The binder covered a largely hydrophobic patch on bacterial aspartate 1-decarboxylase, formed by strands and loops around a phenylalanine and bordered by polar side chains from a helix. The starting design was an 85-residue minibinder. All structures here were modeled, and every effect on binding is a computed estimate that has not been tested by experiment.

Target sequence: MQIRVCTAKIHRATVTKADLNYIGSITIDQAILDASGILPFQMVQITNLSNGTLWQTYVLAGEKHRGEMCLNGPPARHFQPGDKIIVLAEAAVDPAELGDLNPIVVFVDEKNRITEVKKHRAIPLGATNEHGGA

Starting binder sequence: SMFDRALAMLQNATGIPHEQFVLQTKYLVNVIESPEDAIKLLNYIAALEKAMRAAGEDALLEKYKGDIEQYKKDAMKKYEKYKAQ

Backbone model:
Amino acid sequence: MQIRVCTAKIHRATVTKADLNYIGSITIDQAILDASGILPFQMVQITNLSNGTLWQTYVLAGEKHRGEMCLNGPPARHFQPGDKIIVLAEAAVDPAELGDLNPIVVFVDEKNRITEVKKHRAIPLGATNEHGGA
Amino acid sequence: SMFDRALAMLQNATGIPHEQFVLQTKYLVNVIESPEDAIKLLNYIAALEKAMRAAGEDALLEKYKGDIEQYKKDAMKKYEKYKAQ
Repeated sequence: MQIRVCTAKIHRATVTKADLNYIGSITIDQAILDASGILPFQMVQITNLSNGTLWQTYVLAGEKHRGEMCLNGPPARHFQPGDKIIVLAEAAVDPAELGDLNPIVVFVDEKNRITEVKKHRAIPLGATNEHGGA
Repeated sequence: SMFDRALAMLQNATGIPHEQFVLQTKYLVNVIESPEDAIKLLNYIAALEKAMRAAGEDALLEKYKGDIEQYKKDAMKKYEKYKAQ
């Protein structure tokens, strides 16, 4: 049995372009993808903090270190350059593997340059020793 | 390997236009770690070009001709690098 868990988050990235005349996707600077472990064509959830929109689409890798954060195609109607977004990646994992899972949060500045990468434990350390978390 | 996971992701994707597969080939080049990876990438590029021609997408192939040739060059460069190790 597998459960869906958060594996990565990009926190408060800035939209750099919204291109209605393009294919539905989100283009993300490869440096951010490399730091987060998110792969091209992986499905992600996007929350627009500026207007509350929730969107799901797949990822395209943009040129490394260019700061690209572009919403392409239909989502471009709900995102504008300057909007702040959160990008969330999920995966299906076996619960037995949760102790090995370290979800990654990537923090970026206003130009989408990485400022911090935090790795979190999916299960508190004690829980991996005692099943049930007490 | 990272290459095998990325290749599997691209090969299992559905409902995605061929143009996006061309653009994302650069990611595969970046994660080559062996001569075998380089060969797999060259075969993947050839299959993609063939599929695009069969779909009548010659204009897209011309648009990305330079990128595709660069990907092939980069793949061969990595093939030689890792073969020499």

At the outset, target F41 was surrounded by binder residues M9 and L10 from helix 1, A13 and I16 from the following loop, and Q20, F21 and Q24 from helix 2. Binder P17 rested on target I23, while binder Y27 and N30 reached target Q30. Each round altered the incumbent, the best design up to that point.

## Round 1: V31Q

Carrying V31Q, the design was predicted to bind more strongly than the starting one. The valine, on helix 2, had made no stable contact, whereas the longer, polar glutamine hydrogen-bonded to target D34. The backbone of binder Y27 also gained a hydrogen bond to target Q30. An amide evidently suited this polar border, and the variant became the incumbent.

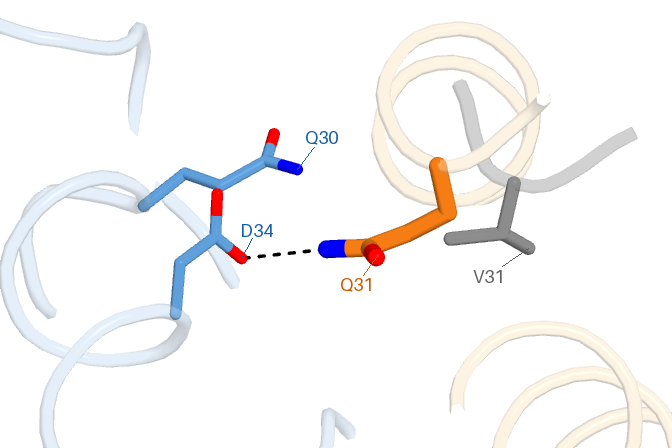
V31Q near target Q30 and D34, with the old side chain in gray, the new one in orange and target residues in blue. Throughout, dashed lines are the polar contacts of just the one model drawn; the description keeps to bonds found in a majority of the models.

## Round 2: Q20D

Q20D was flagged as probably looser than the incumbent. Glutamine had hydrogen-bonded to target Y22 and lain against F41 and L60. Aspartate kept these partners and added packing and a hydrogen bond with target Y58, but binder Y27 lost its backbone bond to target Q30, and binder N30 its packing there. Those losses, or the cost of placing a charge among hydrophobic groups, may have outweighed the gain, and Q20 was retained.

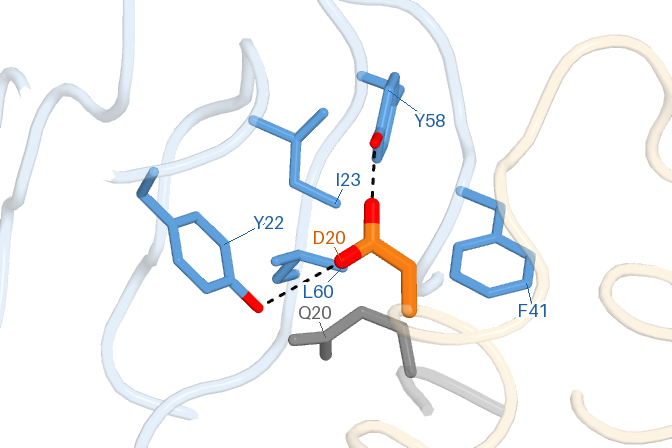
Q20D among target Y22, I23, F41, Y58 and L60.

## Round 3: L10I

Following L10I, the binder was expected to hold the target about as strongly as before. Both isomers touched target F41 from helix 1, so moving the branch point apparently mattered little. The change was not adopted.

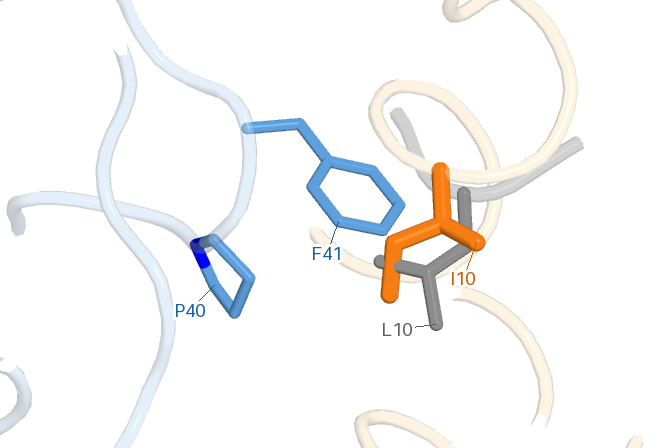
L10I beside target P40 and F41.

## Round 4: I16V

With I16V in the loop, predicted binding was essentially that of the incumbent. The shorter valine kept target F41 but no longer reached Y58, while binder E19 came against target Y22. The loss and gain may have offset each other, and isoleucine stayed.

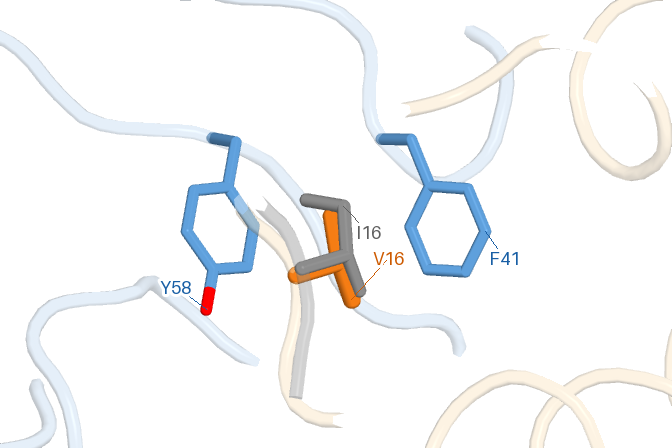
I16V with target F41 and Y58.

## Round 5: F21W

F21W registered as far looser than the incumbent in the predictions. Tryptophan still met target F41 from helix 2, but binder L10 and A13 lost that residue, and binder M9 lost target L39. New contacts from binder R5 to target L39 and binder Y27 to target D34 did not compensate. The bulky indole probably crowded its neighbors, and it was discarded.

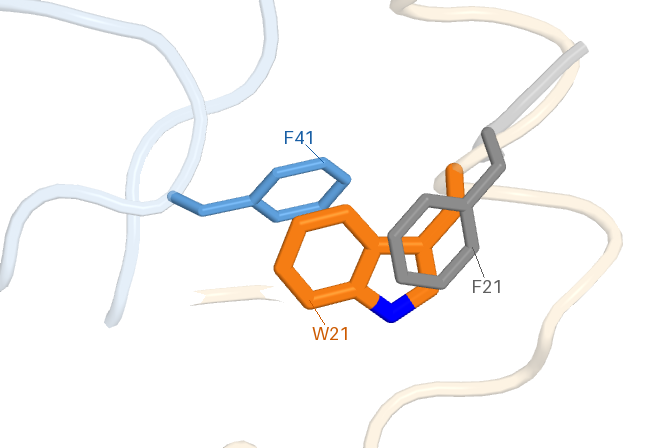
F21W next to target F41.

## Round 6: A6M

After A6M, modeled binding was about as strong as before. Alanine, on helix 1, had only grazed target L39, whereas methionine lay against target P40. Binder R5, M9 and Y27 picked up target L39, Q42 and G62, respectively. However, binder Y27 left target P40, binder Q20 lost its bond to target Y22, and binder N30 lost its packing with target Q30. Contacts seemed merely redistributed, and the incumbent stood.

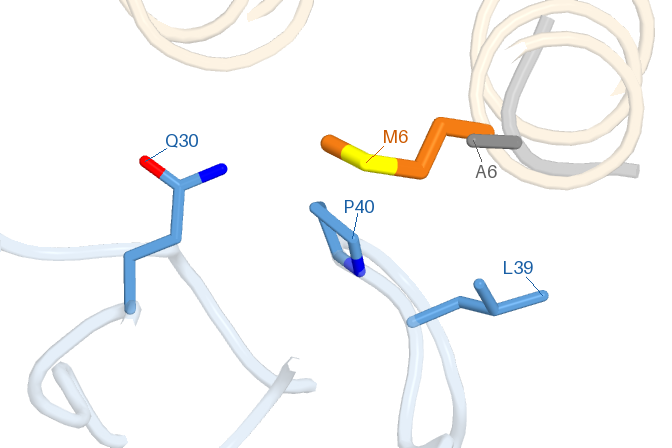
A6M near target Q30, L39 and P40.

## Round 7: M9A

Carrying M9A, the design was predicted to be a much weaker binder. Methionine had spanned target L39 and F41, but alanine reached only L39. Binder Q20 also lost target F41, and binder Y27 its backbone bond to target Q30. A methyl group presumably offered nothing to replace the missing packing, and M9 was kept.

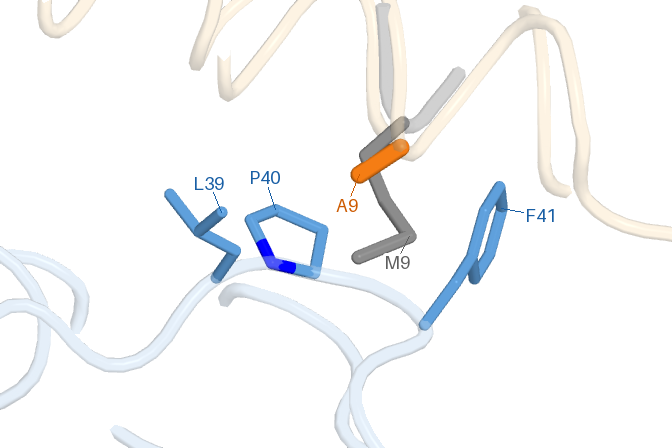
M9A with target L39, P40 and F41.

## Round 8: L10F

L10F was flagged as probably tighter than the incumbent. Leucine had touched only target F41, while phenylalanine covered P40 as well, and binder M9 extended to target Q42. A flat ring suits both proline and aromatic surfaces, which may explain the gain despite losses elsewhere: binder Q20 left target F41, and target Q30 lost its bond to the binder's Y27 backbone and its packing with binder N30. L10F joined V31Q in the incumbent.

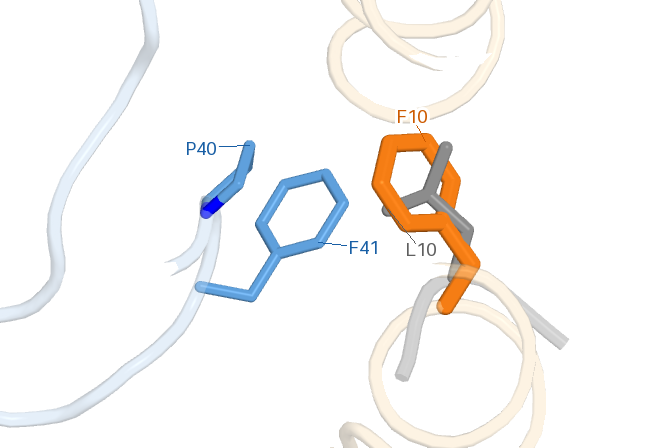
L10F beside target P40 and F41.

## Round 9: F21Y

Following F21Y, computed binding remained about the same. Tyrosine sat against target F41 as phenylalanine had, and its hydroxyl found no target partner. The small addition appeared tolerable but was not carried forward.

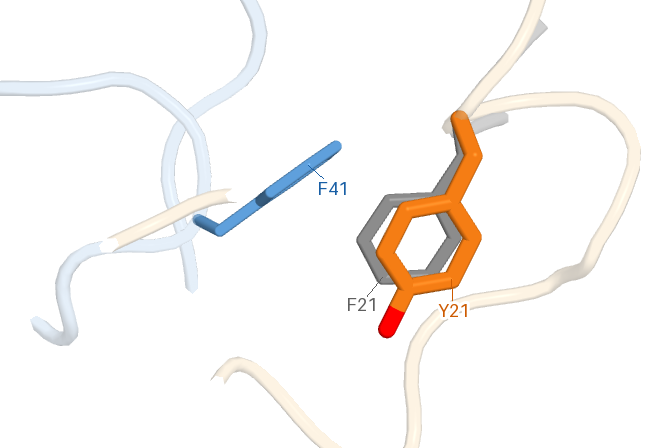
F21Y next to target F41.

## Round 10: M9N

With M9N, the design was predicted to bind much like the incumbent. Asparagine kept target L39 and gave up F41 and Q42, but hydrogen-bonded to the backbone of target P40. That bond, which an alanine side chain cannot make, plausibly made up for the lost packing. Methionine remained.

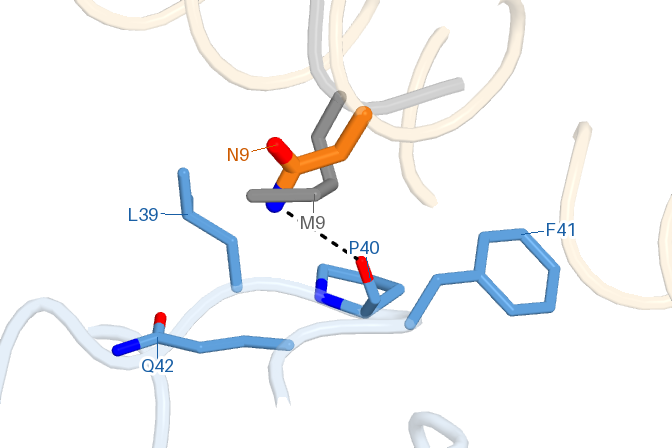
M9N among target L39, P40, F41 and Q42.

## Round 11: Y27N

Y27N emerged as far looser in the predictions. From helix 2, tyrosine had bridged target Q30, P40 and A61, whereas asparagine held only A61, albeit with a hydrogen bond to its backbone. Binder N30 and Q31 also lost their bonds to target Q30 and D34. The large ring probably helped seat this end of the helix, and it was retained.

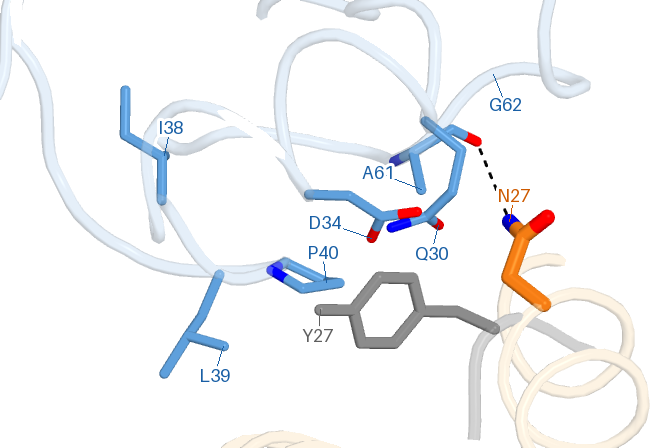
Y27N with nearby target residues, including Q30, D34, P40 and A61.

## Round 12: F10M and I16A

Following F10M and I16A together, the binder was expected to bind much more weakly. Binder F10 had covered target P40 and F41, and binder I16 target F41 and Y58. The variant could not be placed reliably on the target, so its contacts were unknown. Thinner hydrophobic cover was a plausible cause, but neither change could be blamed alone, and both were dropped.

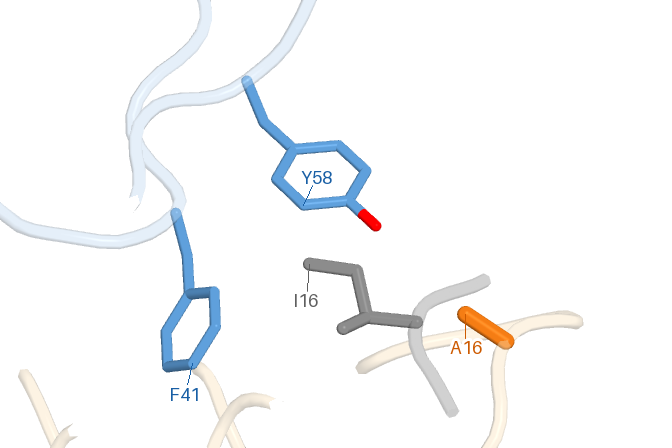
I16A with target F41 and Y58, the variant superimposed on the earlier design's pose.

## Round 13: Q24V

Carrying Q24V, the design was computed to be far weaker than the incumbent. Glutamine had lain against target F41, L60 and A61 while hydrogen-bonding to the A61 backbone. With valine, no dependable binding arrangement emerged. This short, branched side chain cannot form that bond and is less favorable in a helix, either of which may have contributed. Q24 stayed.

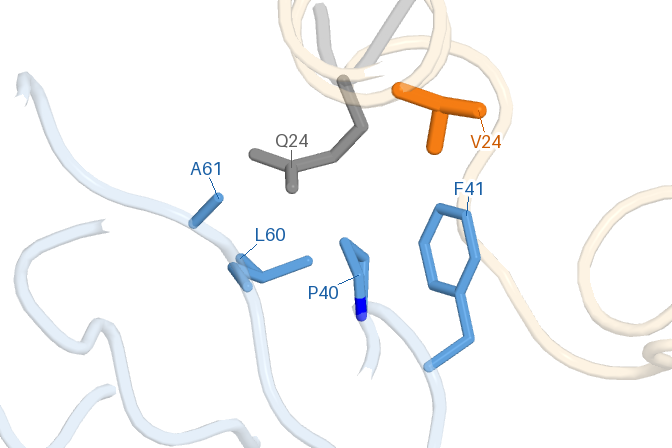
Q24V with target P40, F41, L60 and A61, the variant overlaid on the earlier design's pose.

## Round 14: P17F

P17F was flagged as probably much looser and was set aside. Proline had rested on target I23, but the variant's position on the target was uncertain. Proline's rigidity may have shaped the loop leading into helix 2, or phenylalanine may have been too large for the site.

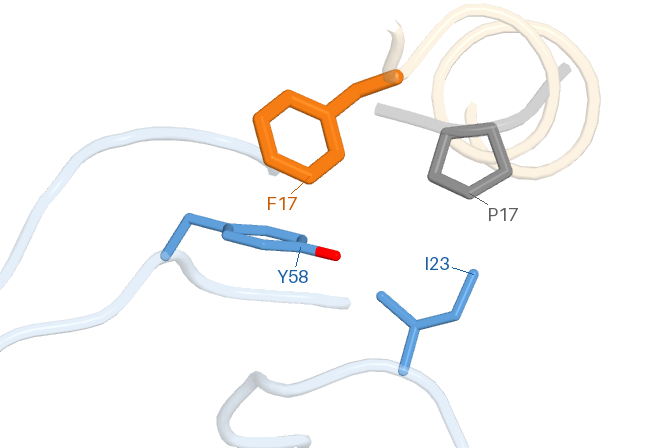
P17F near target I23 and Y58.

## Round 15: I16V and Q31L

After I16V and Q31L, the binder was predicted to bind more weakly. Valine preserved the contacts with target F41 and Y58, while leucine lost the hydrogen bond to target D34 and found no lasting substitute. Because I16V alone had been neutral in an earlier incumbent, Q31L was the likelier cause. Neither was kept.

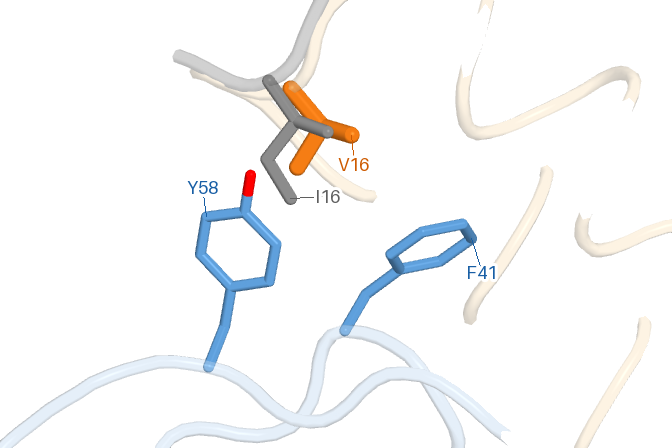
I16V beside target F41 and Y58.

## Round 16: I16A and N30S

With I16A and N30S, the design was expected to be a far weaker binder, and the incumbent stood. Binder I16 had touched target F41 and Y58, and binder N30 had hydrogen-bonded to target Q30, but the variant gave no trustworthy model of the complex. The resemblance to round 12 pointed toward I16A, although that change was never tested alone.

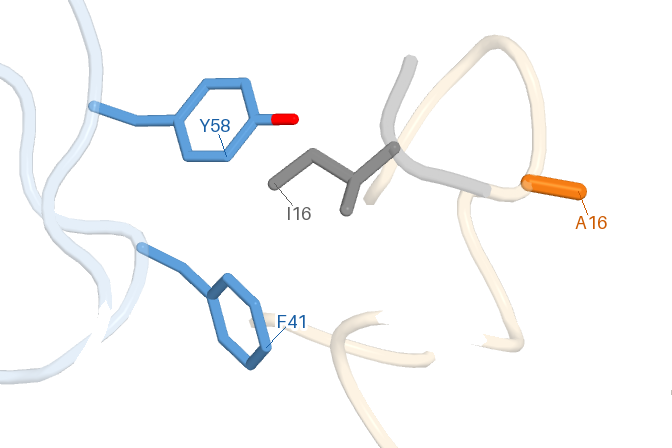
I16A near target F41 and Y58, the variant placed on the earlier design's pose.

## Round 17: F21L and N30S

F21L with N30S registered as tighter than the incumbent in the predictions. On helix 2, leucine maintained the packing against target F41, and serine the hydrogen bond to target Q30. These unchanged partners did not explain the gain, and neither change could be credited separately. Both were adopted, and serine's presence in an improved design further implicated I16A in round 16.

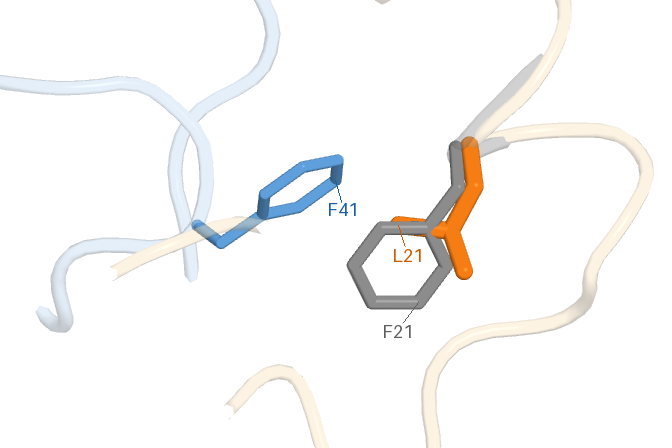
F21L next to target F41.

## The resulting design

The best design overall combined L10F, F21L, N30S and V31Q. It was predicted to bind far more strongly than the starting design, and its interface was modeled with confidence.

Final binder sequence: SMFDRALAMFQNATGIPHEQLVLQTKYLVSQIESPEDAIKLLNYIAALEKAMRAAGEDALLEKYKGDIEQYKKDAMKKYEKYKAQ

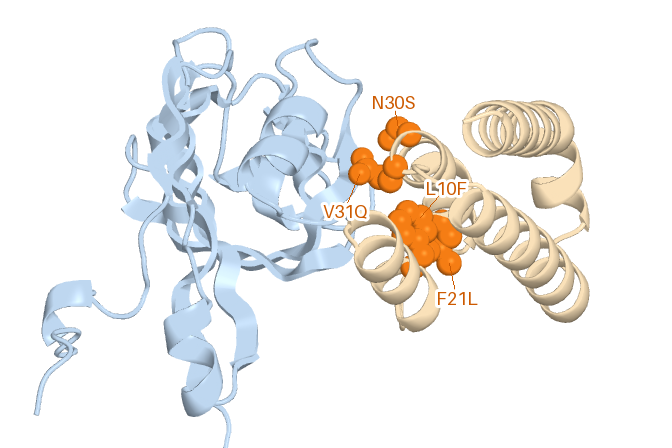
The whole final complex, with the target in pale blue, the binder in pale orange and side chains that differ from the start as orange spheres.

The predictions favored a close hydrophobic enclosure of target F41, built from binder M9, F10, A13, I16 and L21. Binder position 10 did best with an aromatic ring that also reached target P40. Position 9 accepted methionine or a hydrogen-bonding asparagine, position 16 isoleucine or valine, and position 21 leucine or a single aromatic ring.

Around this core, the predictions favored binder P17 against target I23, a neutral Q20 beside target Y58 and L60, and Q24 bonded to the backbone of target A61. Toward the polar border, they favored a large ring at binder position 27 and hydrogen-bonding side chains at 30 and 31, facing target Q30 and D34. They disfavored alanine at binder position 9 and probably 16, phenylalanine at 17, aspartate at 20, tryptophan at 21, valine at 24, asparagine at 27 and probably leucine at 31.